A lone tryptophan sits in a loop of the target, a PIH1 N-terminal domain-containing protein from Lipomyces, beside helices bearing hydrophobic and acidic side chains. The binder is a nanobody. Every structure and change in binding described here is predicted, not measured.

Target: MLNEGEYSLVPSSGFVVKTALEVPMTDPPASAGTKVFLNICYNKRVPEAPGGFEKIEEAIMRDDWAIPVIVSSAREDTDKAGSKCLVYDCCANTKILQYALRDSNVRLVLIESCLEVAEHHAGTVFSRGILSTTTAYS

Starting nanobody: QVQLQESGGGLVQAGGSLRLSCAASGSTLGIVRMGWYRQAPGKQRELVAVINRRVPGYADSVKGRFTISRDNAKNTVYLQMDSLRPEDTAVYYCNALQGLGSGEEYWGQGTQVTVSS

Computed backbone of the complex, before any changes:
Amino acid sequence: MLNEGEYSLVPSSGFVVKTALEVPMTDPPASAGTKVFLNICYNKRVPEAPGGFEKIEEAIMRDDWAIPVIVSSAREDTDKAGSKCLVYDCCANTKILQYALRDSNVRLVLIESCLEVAEHHAGTVFSRGILSTTTAYS
Amino acid sequence: QVQLQESGGGLVQAGGSLRLSCAASGSTLGIVRMGWYRQAPGKQRELVAVINRRVPGYADSVKGRFTISRDNAKNTVYLQMDSLRPEDTAVYYCNALQGLGSGEEYWGQGTQVTVSS
Repeated sequence: MLNEGEYSLVPSSGFVVKTALEVPMTDPPASAGTKVFLNICYNKRVPEAPGGFEKIEEAIMRDDWAIPVIVSSAREDTDKAGSKCLVYDCCANTKILQYALRDSNVRLVLIESCLEVAEHHAGTVFSRGILSTTTAYS
Repeated sequence: QVQLQESGGGLVQAGGSLRLSCAASGSTLGIVRMGWYRQAPGKQRELVAVINRRVPGYADSVKGRFTISRDNAKNTVYLQMDSLRPEDTAVYYCNALQGLGSGEEYWGQGTQVTVSS
């Protein structure tokens, strides 16, 4: 379930996905419920989807989508309440922005692509039930 | 709508194995995560295992003993439970999430697993 926040637009400079560990992580050690932040930004140097983005909406309907993203390893940080959290920096090709603005499914698949790569790095699963987004830049 | 049907529960001796299945039917496009929860009498429902499209995750209490897997062609998730202990006795519920953060969450009816000593 999405909480309040920036549901309608993806800013050109990026946004933040807030979630949490569903299952404990071993490296770095972190308990279930530890907050996870994905900073999602855009860069022209990140590869486009194979064949470009023009068929991405059709690919999503067939559950046959792939959006290239570059995701860092986790870095540990503290949130404003002083609790430990994990941060991943994520980057996708700038051209996806126009498609994400016109089709919310593209935005969700961009977020899912970043989550899946970060989960692969972490060896664990992040929550989709408490996921929220906010603008990071404007 | 998504309907979830669990199967494979039953009575087993400690040290034994069971394999649970959960088949999803209906409007299953866009399921991003499936999983298993369990609830023992007098306890809160707890996470056992989850899987997105590729990566599994496990509660510490079952890690190394249980394996979750997903057959996307059949819209089915499995929980292989090995080295069962009496404390694994519970009703096991299948869960699916459709869409990110939408609150479109579906639950099965549950299947009883009883592990005798």

Numbering runs sequentially along each chain, without an antibody scheme. Each step mutates the baseline, the best nanobody so far.

## Step 1

Q: True or false: with V50T/R53H, predicted binding falls below the baseline's.

A: True. In CDR2, Val50 lies against target Val125, while Arg53 rests on target Trp65 and forms salt bridges with Asp63 and Glu116. The variant has no reliable pose, but shorter, mostly neutral histidine probably serves those acids poorly.

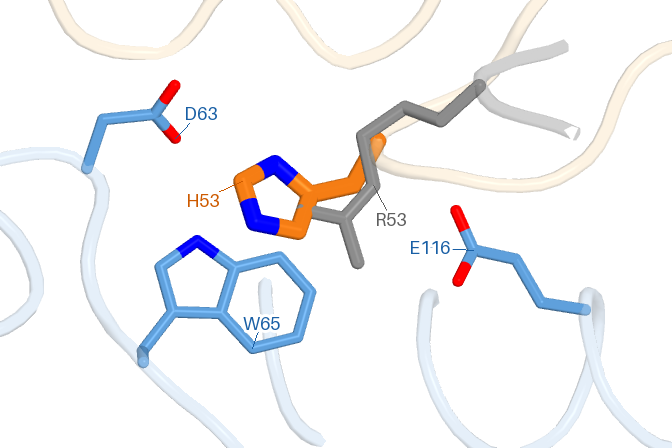
R53H near target Asp63, Trp65 and Glu116, with the old side chain gray, the new orange and target residues blue. These views use one predicted model apiece and draw its polar contacts as dashes; the text goes by what most predictions agree on, which may be fewer bonds.

## Step 2

Q: How would you describe the impact of R33Y/Y58W on binding?

A: Strongly negative, by prediction. Binder Arg33 pairs with target Glu22, whereas Tyr58 only grazes target Val23 and Pro24. The new contacts are uncertain, but tyrosine cannot replace that salt bridge.

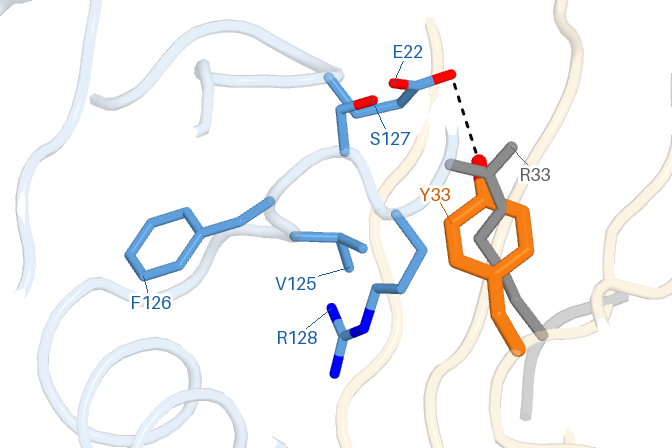
R33Y near target Glu22, Val125 and Arg128.

## Step 3

Q: Is Y58N/L100N/S102M an improvement over the baseline?

A: No, it is a predicted setback, with no dependable pose. CDR3's Leu100 contacts target Leu108, Ile111 and Arg128, while binder Tyr58 and Ser102 make little contact. Polar asparagine plausibly suits that greasy patch badly.

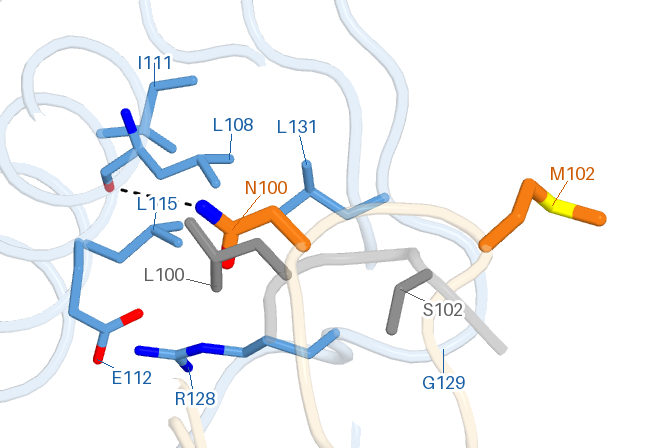
L100N/S102M near target Leu108, Ile111 and Arg128.

## Step 4

Q: True or false: P56F/G103Q is expected to bind less well than the baseline.

A: True. Binder Pro56 brushes target Val125, and binder Gly103 has no lasting partner. With the variant's placement unclear, these sparse contacts do not explain the loss.

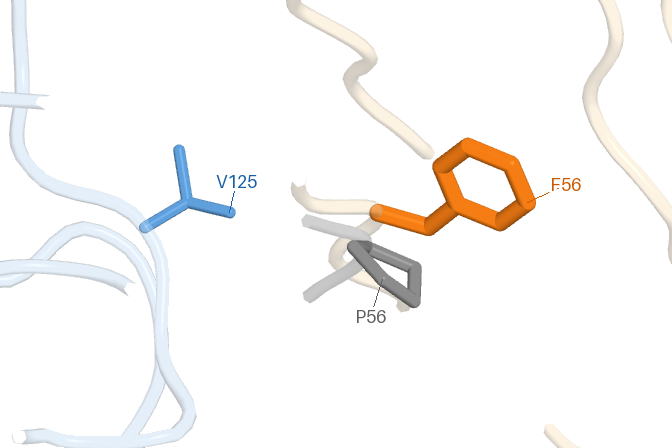
P56F beside target Val125.

## Step 5

Q: What impact does R53K/G103R have on binding?

A: Negligible, the prediction suggests, so the baseline stays. Lysine only skims Arg53's target partners, and Arg103 grazes target Leu108. Binder Arg54 loses its bridge to target Glu116 as Val55 gains target His120. Retained positive charge and new packing may offset the losses.

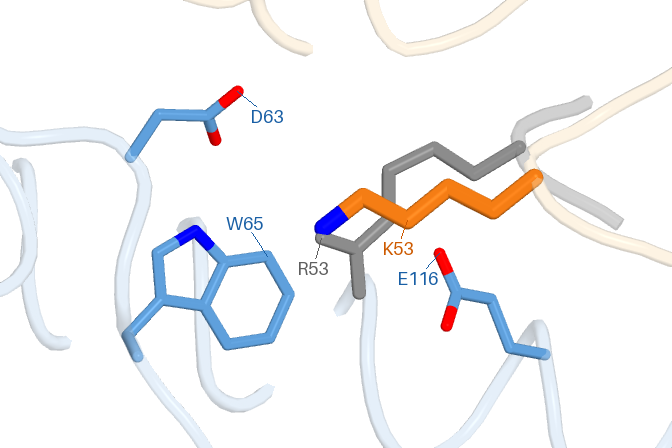
R53K near target Asp63, Trp65 and Glu116.

## Step 6

Q: Does V32Y/Q98E/G103R improve on the baseline?

A: No, computed binding worsens. Binder Val32 lightly touches target Glu112 and Arg128; the other two positions lack steady contacts. Tyrosine might crowd that space, though no trustworthy pose shows it.

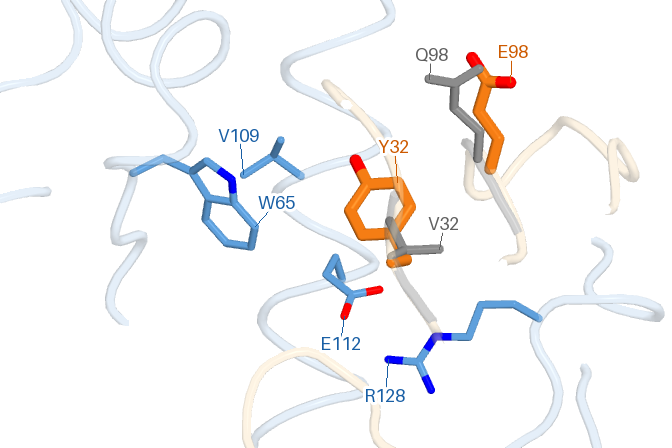
V32Y/Q98E near target Trp65, Glu112 and Arg128.

## Step 7

Q: True or false: R33Y/R53Y weakens predicted binding.

A: True, and greatly. The baseline's arginines pair with target Glu22, Asp63 and Glu116. The variant cannot be placed confidently, but removing both charges from an acidic interface is a likely cause.

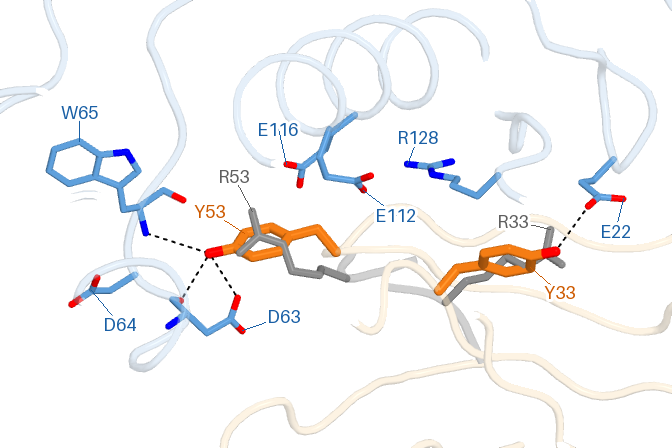
R33Y/R53Y near target Glu22, Asp63, Trp65 and Glu116.

## Step 8

Q: How would you describe the effect of G99F/L100F?

A: Strongly positive for predicted binding, and it becomes the baseline. Where Gly99 has no stable contact, Phe99 covers target Leu108, Val109 and Glu112. Phe100 trades leucine's target partners, Leu108, Ile111 and Arg128, for Ile60, Trp65 and Asn105. The two CDR3 rings probably bury more hydrophobic surface, though neither is tested alone.

Elsewhere, binder Leu47 gains target Val23, and Val55 gains target His120 and Gly123, while Arg54 loses its bridge to target Glu116.

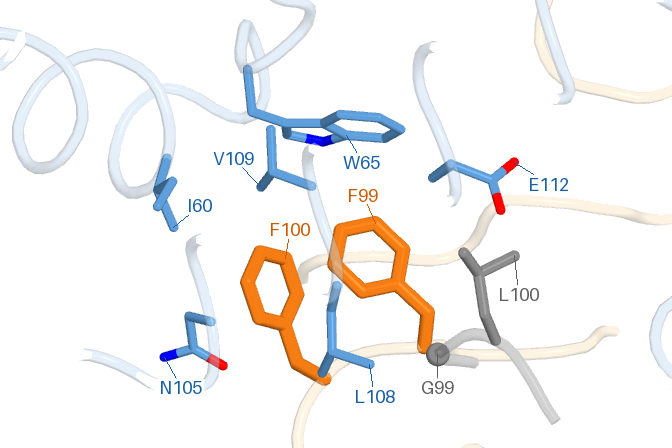
G99F/L100F near target Ile60, Trp65, Leu108 and Val109, with the old binder laid onto the new pose.

## Step 9

Q: Is L29I/N52R/V55L an improvement?

A: No, predicted binding drops sharply, leaving no credible pose. In the baseline, Leu29 meets target Ile60, Asn52 hydrogen-bonds to target Glu119, and Val55 nestles against target His120, Gly123 and Thr124. Larger CDR2 side chains may not fit, despite arginine's complementary charge.

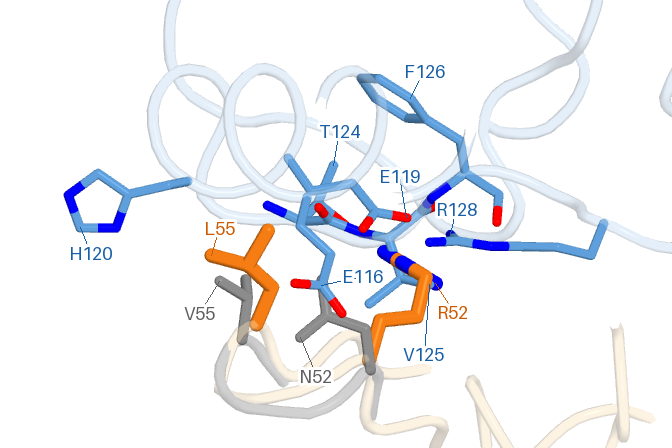
N52R/V55L near target Glu119, His120 and Thr124, with the variant laid onto the earlier pose.

## Step 10

Q: True or false: with L29F/N52T/L97E, modelled binding falls short of the baseline's.

A: False; it is predicted to bind better, and all three mutations carry forward. Phe29 keeps target Ile60 and adds Met61. Thr52 exchanges the hydrogen bond to target Glu119 for packing against Val125. Glu97 gives up leucine's contact with target Arg128 and sits near the like-charged Glu22. Extra packing may outweigh that repulsion, since binder Phe99 also gains target Ile111, Leu115 and Arg128.

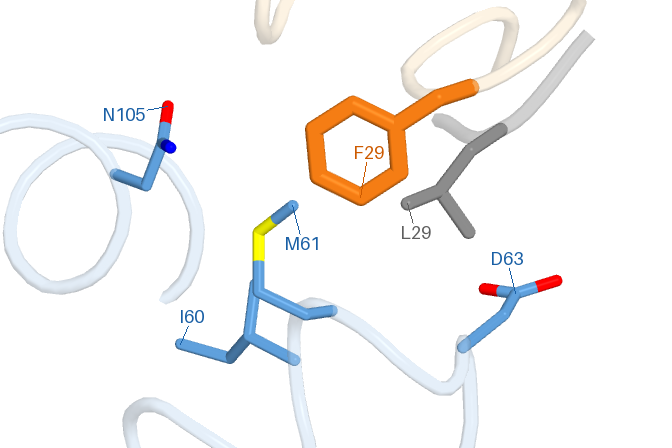
L29F near target Ile60 and Met61.

## Step 11

Q: What is the impact of F29W/R53A/G57W?

A: Heavily negative, as computed, with the pose unresolved. Alanine cannot reproduce Arg53's packing on target Trp65 or its bridge to Glu116. The tryptophans may also crowd target Ile60 and Met61, which Phe29 covers, or target Val23 and Val125, which Gly57 brushes.

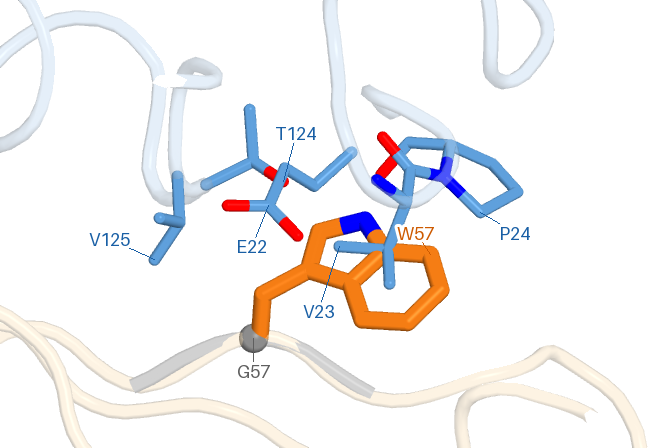
G57W near target Val23 and Val125, with the variant laid onto the earlier pose.

## Step 12

Q: Does V32L/V50K/R53T improve on the baseline?

A: No, it is a large predicted setback. Binder Val32 contacts target Glu112, and Val50 contacts target Val125. No reliable pose emerges, but placing lysine against a hydrophobic residue and removing Arg53's salt bridge could both hurt.

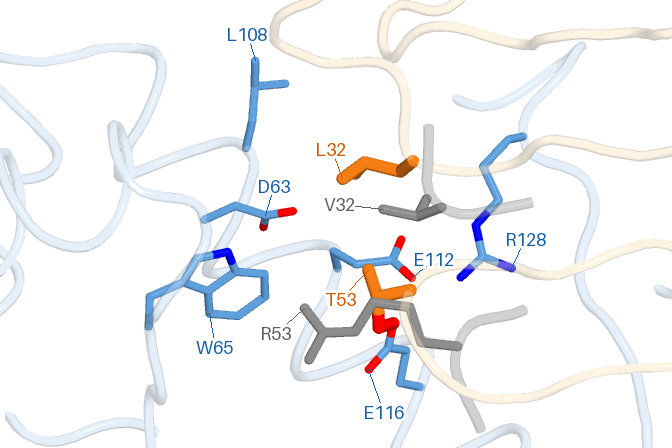
V32L/R53T near target Trp65, Glu112 and Glu116.

## Step 13

Q: True or false: F29Y/R53N/Y58F lowers expected binding.

A: True. Tyr29 keeps target Met61 but loses Ile60. Asn53 hydrogen-bonds to target Glu116, giving up the salt bridge and Trp65 packing, while binder Phe58 remains peripheral. Phe99 loses target Leu115. New contacts from binder Asp60 to target Pro24 and from Phe100 to target Ile60 apparently do not compensate.

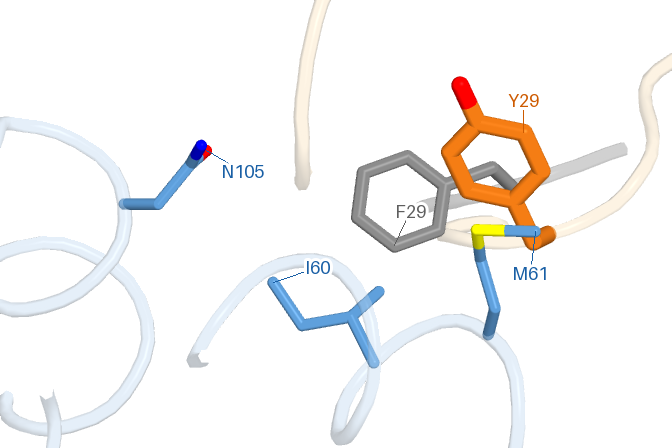
F29Y near target Ile60, Met61 and Asn105.

## Step 14

Q: How would you describe the impact of F29L/V55A?

A: Negligible, by prediction, so the baseline stands. Leu29 keeps target Met61 and swaps Ile60 for Asp63; Ala55 keeps target Glu119 but loses Thr124. Binder Phe100 picks up target Ile60, perhaps cushioning the change. Both positions seem to tolerate smaller nonpolar residues.

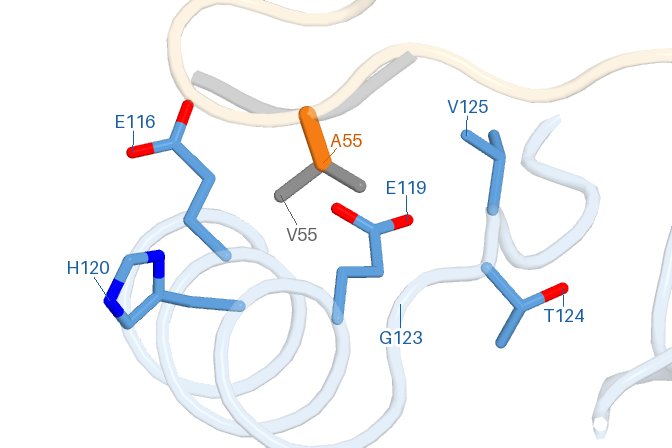
V55A near target Glu119, His120 and Thr124.

## Step 15

Q: Is M34V/R54P/G103R an improvement?

A: Yes, a predicted improvement, and the new baseline. Pro54 sits against target Glu116 and His120, which Arg54 only skims, and binder Thr52 gains a hydrogen bond to target Glu119. Position 34 makes no steady contact either way, and Arg103 newly grazes target Leu108 and Arg128. Proline may brace CDR2 in a useful shape, but its contribution is not isolated.

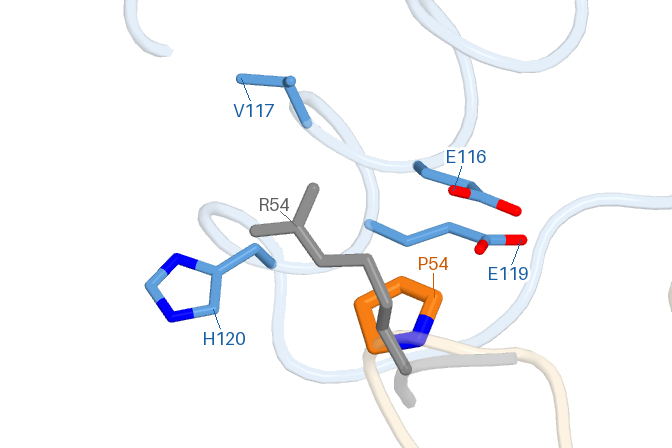
R54P near target Glu116, Glu119 and His120.

## Step 16

Q: True or false: T52N/E97F/R103F is predicted to bind less well than the baseline.

A: True, by a wide margin. Asn52 keeps the hydrogen bond to target Glu119 but loses threonine's packing there and on Val125. Phe97 contacts target Arg128 and Gly129, but lacks glutamate's hydrogen bond to the Gly129 backbone. Phe103 presses on target Leu108, Arg128 and Leu131. Meanwhile, binder Val55 loses target Glu119 and Thr124, and Phe99 shifts toward target Ile60 and Trp65. Added CDR3 bulk may unseat CDR2.

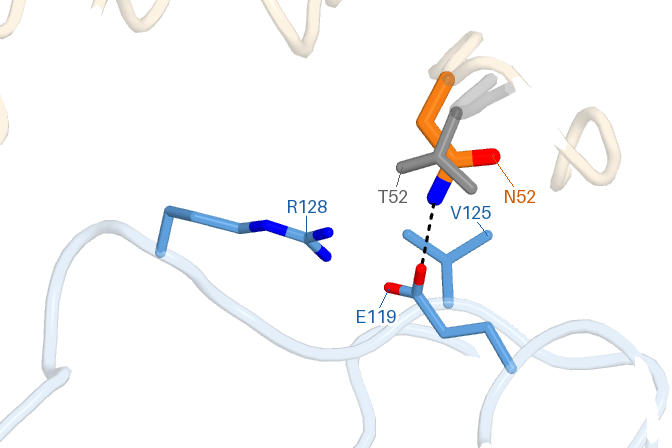
T52N near target Glu119, Val125 and Arg128.

## What the target wants

The best design comes from step 15 and is predicted to bind far better than the start. It carries L29F/M34V/N52T/R54P/L97E/G99F/L100F/G103R.

Final nanobody: QVQLQESGGGLVQAGGSLRLSCAASGSTFGIVRVGWYRQAPGKQRELVAVITRPVPGYADSVKGRFTISRDNAKNTVYLQMDSLRPEDTAVYYCNAEQFFGSREEYWGQGTQVTVSS

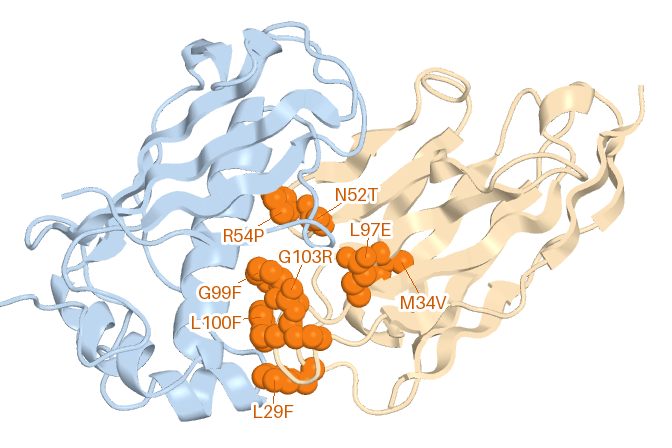
The final complex, with the target pale blue, the binder pale orange and mutated side chains as orange spheres.

The predictions favor phenylalanines at binder positions 99 and 100, covering the target's hydrophobic patch around Ile60, Trp65, Leu108 and Ile111. Position 29 suits phenylalanine or leucine against target Met61. Positive charge is favored at 33 and 53, facing target Glu22 and Glu116. Compact binder residues Val50, Thr52, Pro54 and Val55 fit the target surface from Glu116 to Val125, while binder Glu97 accepts a backbone hydrogen bond.

Because mutations come in groups, these preferences are inferences. The predictions argue against neutralizing 33 or 53, making 100 polar, putting long charged side chains at 50 or 52, and assuming that more aromatic bulk always helps.